Substitutions in a minibinder against a Streptomyces RidA family protein

The target is a RidA family protein from an unclassified Streptomyces.

Target sequence: MTEKITRINPGELHATPGYHHVTVVESGRTAHLAGQCPLDRNGGLVGAGSFEEQTDQVAANALTALAAVGAGPHHVVRSVIYVRSDDREALATVWTRLTTSALSPAFTTASTLLGVAQLGFPGQLVEVDLTATLPD

Starting design, a 78-residue minibinder: NELSEDDTPEELIFSMSDEEMAEFLEAWFSPEAAEEYRKRSKGGKYSKELRQAVARRFPATVAPAIRAFIEAVRRRAQ

Predicted starting complex, target first:
Amino acid sequence: MTEKITRINPGELHATPGYHHVTVVESGRTAHLAGQCPLDRNGGLVGAGSFEEQTDQVAANALTALAAVGAGPHHVVRSVIYVRSDDREALATVWTRLTTSALSPAFTTASTLLGVAQLGFPGQLVEVDLTATLPD
Amino acid sequence: NELSEDDTPEELIFSMSDEEMAEFLEAWFSPEAAEEYRKRSKGGKYSKELRQAVARRFPATVAPAIRAFIEAVRRRAQ
Repeated sequence: MTEKITRINPGELHATPGYHHVTVVESGRTAHLAGQCPLDRNGGLVGAGSFEEQTDQVAANALTALAAVGAGPHHVVRSVIYVRSDDREALATVWTRLTTSALSPAFTTASTLLGVAQLGFPGQLVEVDLTATLPD
Repeated sequence: NELSEDDTPEELIFSMSDEEMAEFLEAWFSPEAAEEYRKRSKGGKYSKELRQAVARRFPATVAPAIRAFIEAVRRRAQ
């Protein structure tokens, strides 16, 4: 049986903490999610001042967006994680929270983790951008 | 069965048919974890006890996502 999603870490590249350098998708429709933000259903910020609380809300929102098209976190083939901080400890906190959450399978494929100066909503500390391949 | 906005992850997982449960496991878990749950099923039937074990993996904040998944799967099936 041909694997639809293949994760590859070439031996010539550094060891990774759970993600893969390359993810190959053989076929299927692609879902491009808007960047998920730590907002509730009414657009209110959840977890002001807290990287961990905002990360939890972002993960829940990302799961909801995936679910709306019948996808789950295992269908994610690309992720980008934005953290508003110049402090590596904040980046590590967000990464650890995401990789121990229900969204964690999303971070086993191609992933990028970035610290940024600002994000779009007032008080926003975390944003997660996902691409998924849909089941046939 | 009609879903409630206040349903917990456990209530949502209990509301799934066995076929929906299998699809949920495939989408939401690693292949290894999904296979472990499938091995514990009895011919594709997911007992109340097994569903409780799966539900314990999810905090209450994930309930809207589980509901959306069930609704999407049911829309596709019609």

All structures here are predicted, and every effect on binding is judged from how a model rates the interface, with nothing measured.

The first mutant carries p.Ala65Lys, in the binder's C-terminal helix, and predicted affinity decreases sharply. The original alanine rests against target Leu63 and Thr64, whereas the mutant cannot be placed on the target with confidence. A long, charged side chain probably finds too little room where a methyl group fits. The starting sequence remains the working design.

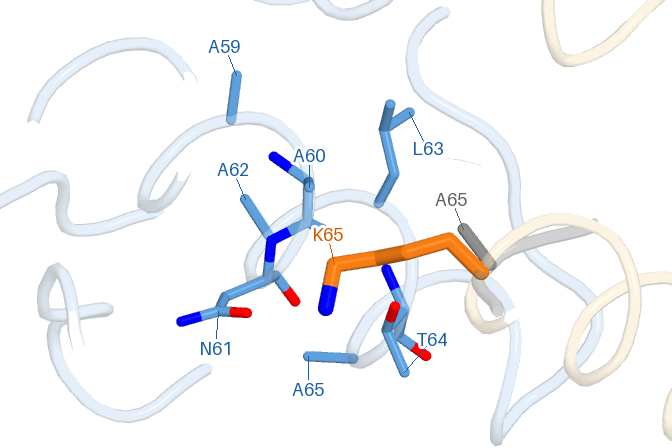
p.Ala65Lys laid onto the earlier design's pose near target Leu63 and Thr64, with the old side chain gray, the new one orange and target residues blue. Each close-up shows one of several predicted models, with close polar atoms joined by dashes; a bond that most other predictions lack is treated as absent in the text.

With p.Ser30Arg, in a binder loop, the modelled interface improves. Arginine only brushes target His74, as serine does, but binder Glu26 gains a hydrogen bond to target His75. The benefit may therefore be indirect, arising from a small adjustment of the neighboring backbone. Arg30 enters the working design.

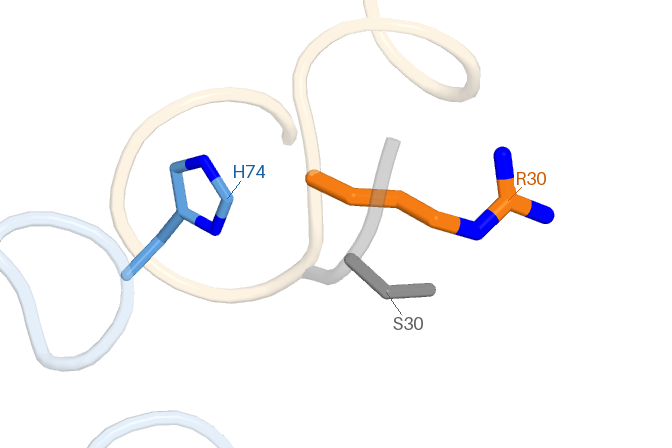
p.Ser30Arg beside target His74.

The substitution p.Ala27Leu, in the binder's second helix, makes the design far less likely to bind, by the model. The backbone of Ala27 forms a hydrogen bond with the backbone of target His74, and with leucine no reliable complex emerges. Such a bond requires the main chains to come close, which a bulky side chain could prevent. Alanine stays.

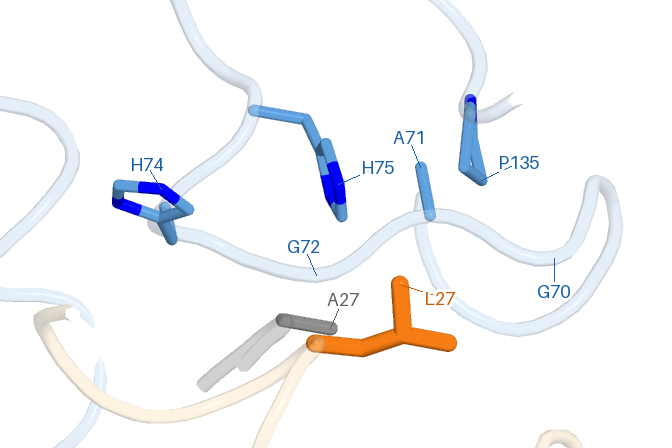
p.Ala27Leu near target Gly70, Gly72, His74 and His75.

In the C-terminal helix, p.Phe69Ser gives a mutant that is markedly inferior by the score. The phenylalanine ring lies across target Ala67, Gly70 and Ala71, while the serine mutant has no dependable binding position. These small target residues leave an open surface suited to a broad, flat side chain, and serine is presumably too small and polar to cover it.

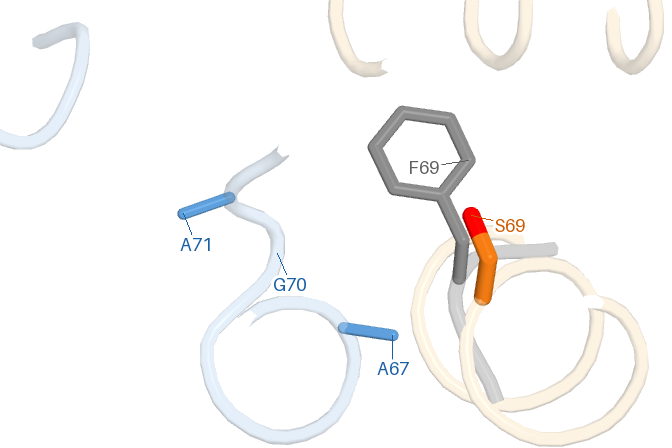
p.Phe69Ser with target Ala67, Gly70 and Ala71.

When the binder receives p.Ala27Met, the modelled interaction gets much weaker. The arrangement that joins its backbone to target His74 again gives way to an uncertain placement. Methionine is unbranched and more flexible than leucine, so the shared result suggests that the difficulty is size itself.

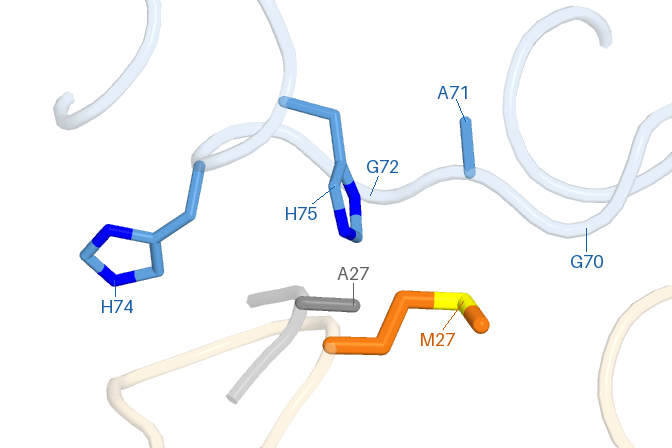
p.Ala27Met near target Gly72, His74 and His75.

The adjacent substitution, p.Trp28Ile, causes a large decrease in predicted affinity. Binder Trp28 contacts target Leu63 and Pro73, and the model finds no convincing complex with isoleucine in its place. Hydrophobic character alone appears insufficient, since a short, branched side chain lacks the reach and flat face of an indole ring. The working design keeps tryptophan.

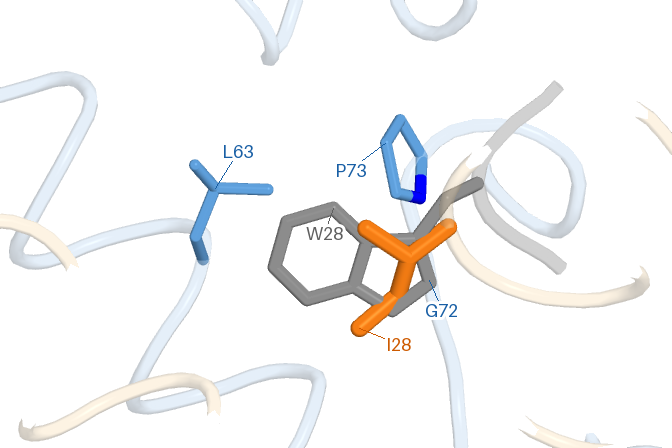
p.Trp28Ile with target Leu63, Gly72 and Pro73.

With p.Phe58Asn, in the loop before the binder's C-terminal helix, the modelled interface deteriorates. Phenylalanine sits against target Ala102, which asparagine only grazes. A salt bridge appears elsewhere, between binder Glu5 and target Arg41, but it apparently does not make up for the lost nonpolar contact. Phe58 is retained.

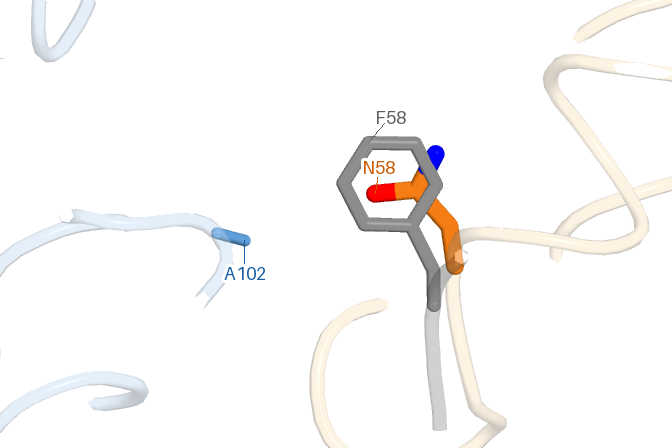
p.Phe58Asn beside target Ala102.

The mutant bearing p.Phe69Met is inferior by the score. Methionine touches the same target residues as the ring does, Ala67, Gly70 and Ala71, and binder Ala65 gains a backbone hydrogen bond to target Thr64. However, the hydrogen bond from binder Glu26 to target His75 disappears, as do the contacts of binder Ala27 and Pro31 with target His74. A flexible chain may cover the local surface without holding the whole binder in the same orientation.

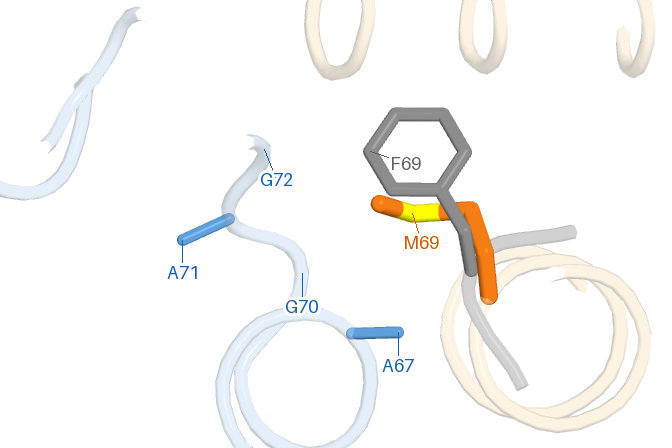
p.Phe69Met with target Ala67, Gly70, Ala71 and Gly72.

Near the start of the C-terminal helix, p.Thr61Leu increases predicted affinity. Threonine scarcely reaches target Ala60, whereas leucine lies against Asp56, Gln57 and Ala60. Polar residues such as aspartate and glutamine still offer carbon atoms for packing, and the longer nonpolar side chain probably extends the buried surface along this target helix. Leu61 joins Arg30 in the working design.

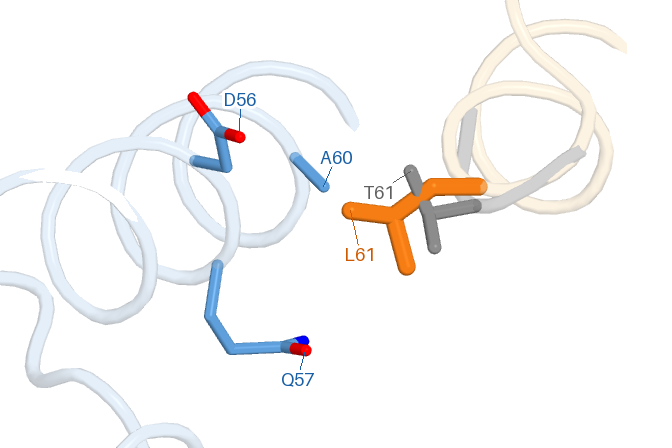
p.Thr61Leu with target Asp56, Gln57 and Ala60.

After p.Phe69Asp, the modelled interaction is far weaker. The ring's contacts with target Ala67, Gly70 and Ala71 are replaced by no trustworthy arrangement at all. Aspartate is short, and burying its carboxylate against residues with no complementary charge would probably be costly.

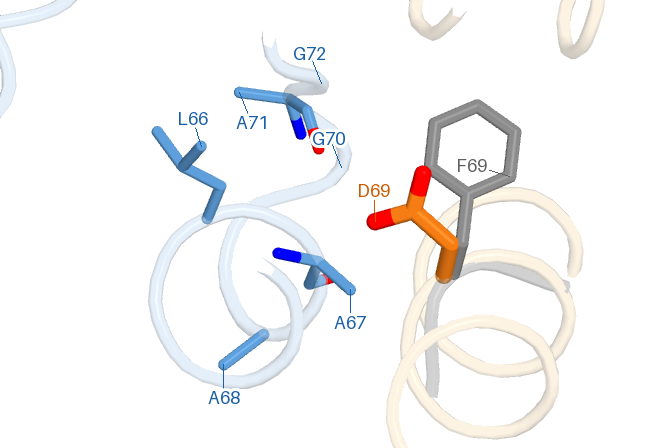
p.Phe69Asp laid onto the earlier design's pose near target Ala67, Gly70 and Ala71.

The substitution p.Phe58Ser leaves the binder less likely to bind, by the model. Serine makes no consistent contact with the target, so the packing against target Ala102 is lost. Together with the asparagine mutant, this suggests that the loop needs a large nonpolar side chain to reach its partner.

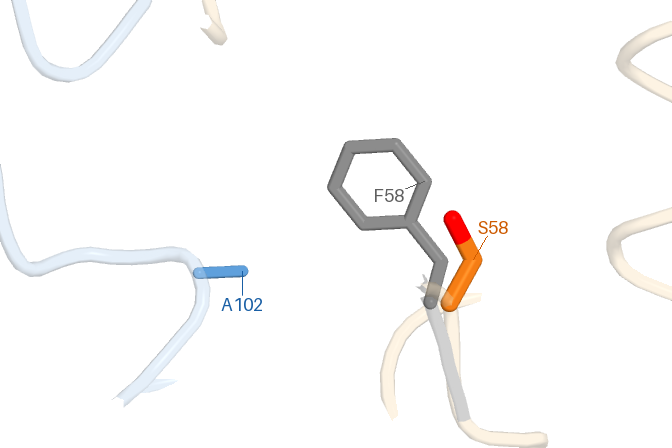
p.Phe58Ser near target Ala102.

With p.Ala27His, the modelled interface deteriorates severely. Histidine preserves the backbone hydrogen bond to target His74, adds a hydrogen bond to the backbone of target Gly70, and touches target His75 and Pro135. Binder Ala65 also gains a backbone hydrogen bond to target Thr64. Yet binder Phe69 loses its hold on target Gly70 and Ala71. The larger residue seems to make its new contacts by displacing a more valuable one, and the working design keeps Ala27.

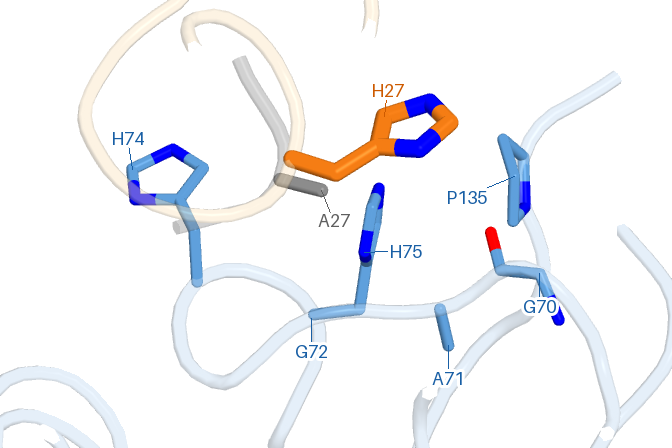
p.Ala27His with target Gly70, Ala71, His74, His75 and Pro135.

Earlier in the second helix, p.Ala22Glu yields a mutant that is superior by the score. Neither alanine nor glutamate keeps any contact with the target, although binder Arg30 now lies against target Pro105 and Thr108. Glutamate might influence the helix or the loop that follows it, but the contacts do not reveal how. Glu22 is carried forward with Arg30 and Leu61.

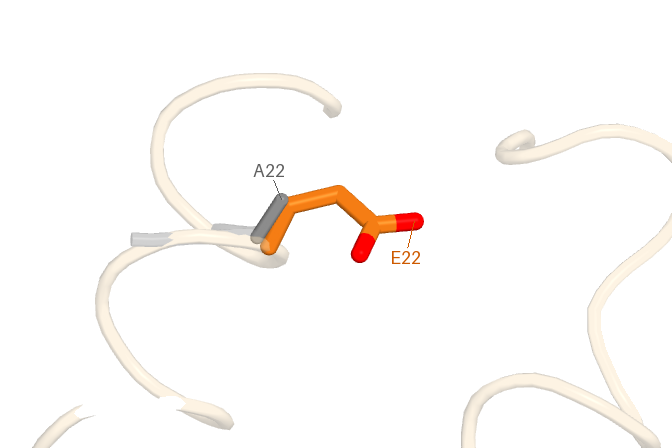
p.Ala22Glu, with no target residue close enough to be drawn.

Predicted affinity decreases steeply with p.Phe69Leu. Leucine still touches target Ala67 and Gly70 but misses Ala71, and the rest of the interface shifts. The backbone of binder Ala27 pairs with target Gly72 instead of His74, while binder Trp28 and Phe29 form backbone hydrogen bonds to that histidine. Binder Glu26 loses its bond to target His75, and binder Arg30 leaves target Thr108. As with methionine, an aliphatic side chain seems unable to set the binder's position as the ring does.

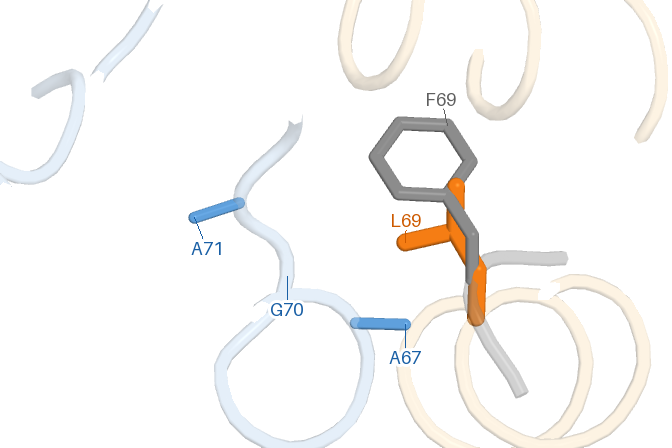
p.Phe69Leu with target Ala67, Gly70 and Ala71.

The substitution p.Val62Phe, in the C-terminal helix, makes the modelled interaction much weaker. Valine contacts target Ala60 and Leu63, and phenylalanine reaches Ala59 and Ala102 as well. At the same time, binder Glu26 separates from target His75 and binder Arg30 from target Thr108. The ring probably overfills a space that valine already fits, levering other parts of the binder away. Valine remains in the working design.

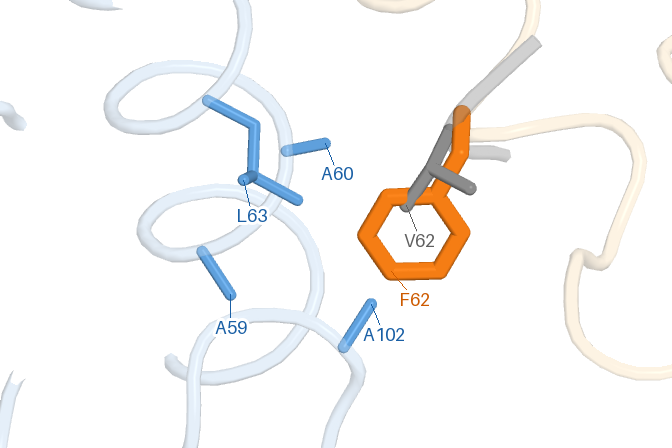
p.Val62Phe with target Ala59, Ala60, Leu63 and Ala102.

With p.Ala65Ser, predicted affinity is essentially unchanged. Serine keeps alanine's contacts with target Leu63 and Thr64 and adds hydrogen bonds to Thr64 and the backbone of target Ala60. Those bonds may only repay the cost of removing water from the hydroxyl group. The contrast with lysine suggests that this site tolerates some polarity in a small residue. The working design continues with alanine.

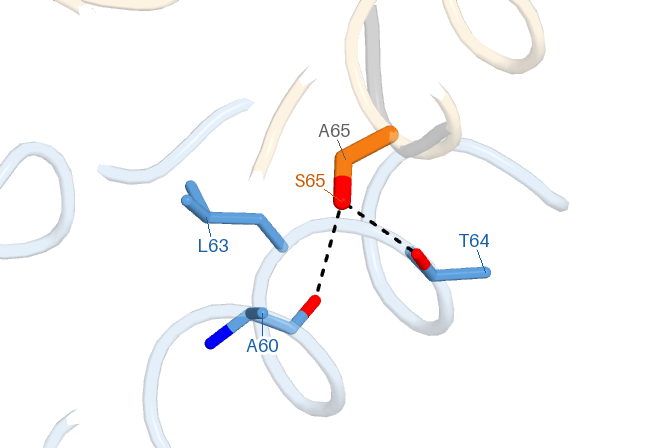
p.Ala65Ser with target Ala60, Leu63 and Thr64.

In the loop after the second helix, p.Phe29Thr gives a binder that is inferior by the score. Both side chains make only glancing contact with target His74 and Pro105, so local packing does not explain the difference. Binder Glu26 loses its hydrogen bond to target His75, however, and binder Arg30 loses contact with target Thr108. Phe29 may support the shape of this segment from within the binder, and it is kept.

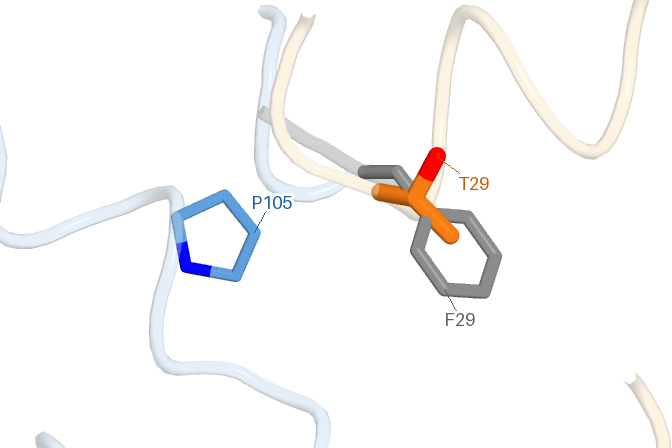
p.Phe29Thr near target Pro105.

The substitution p.Ala27Leu recurs, now in the presence of Glu22 and Leu61, and the modelled interface again deteriorates greatly. This time the complex can be examined. Leucine lies against target His75, and the backbone hydrogen bond to target His74 is gone. Binder Ala65 gains a backbone hydrogen bond to target Thr64, but binder Glu26, Arg30 and Phe69 lose their contacts with target His75, Thr108 and Gly70, respectively. This supports the inference that extra bulk at position 27 pushes the binder out of place.

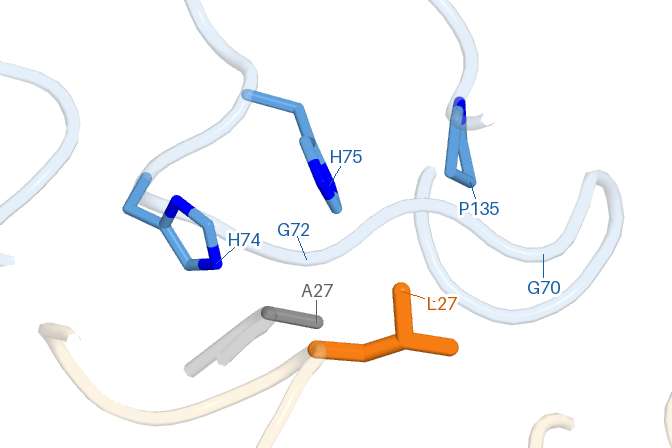
p.Ala27Leu with target Gly70, Gly72, His74, His75 and Pro135.

The best design overall is the working design containing p.Ala22Glu, p.Ser30Arg and p.Thr61Leu. It is far superior to the starting sequence by the score, and its interface is predicted with confidence.

Final design: NELSEDDTPEELIFSMSDEEMEEFLEAWFRPEAAEEYRKRSKGGKYSKELRQAVARRFPALVAPAIRAFIEAVRRRAQ

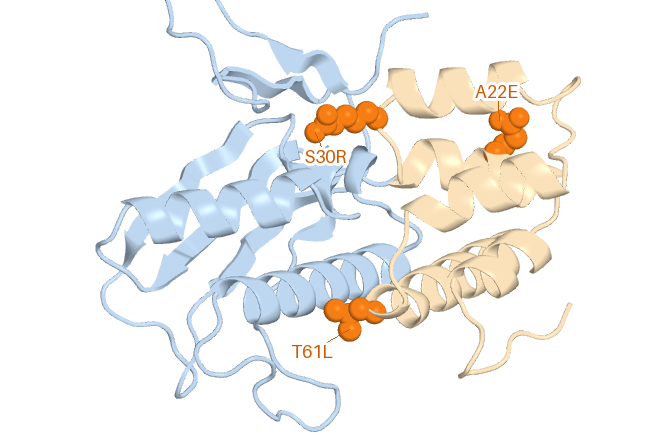
The whole final complex, with the target pale blue, the binder pale orange and the side chains that differ from the start shown as orange spheres.

Against this target, the predictions favor large aromatic side chains at binder positions 28, 58 and 69. Trp28 covers target Leu63 and Pro73, Phe58 reaches target Ala102, and Phe69 spreads over target Ala67, Gly70 and Ala71. Along the target helix, they favor side chains matched to the available space: leucine at binder position 61 against Asp56, Gln57 and Ala60, a compact valine at 62, and alanine or serine at 65.

Around target His74 and His75, the predictions favor a close approach, with alanine at binder position 27 allowing the backbones to pair, Glu26 supplying hydrogen bonds and Pro31 resting against His74. They also favor binder Arg30, which comes to lie against target Pro105 and Thr108, and Phe29 and Glu22, whose contributions seem indirect.

The changes to avoid, by these predictions, are added bulk at binder positions 27 and 62, a long charged residue at 65, and smaller or nonaromatic replacements at 28, 29, 58 and 69. A new contact is of little predicted value when it disturbs those that hold the binder in place.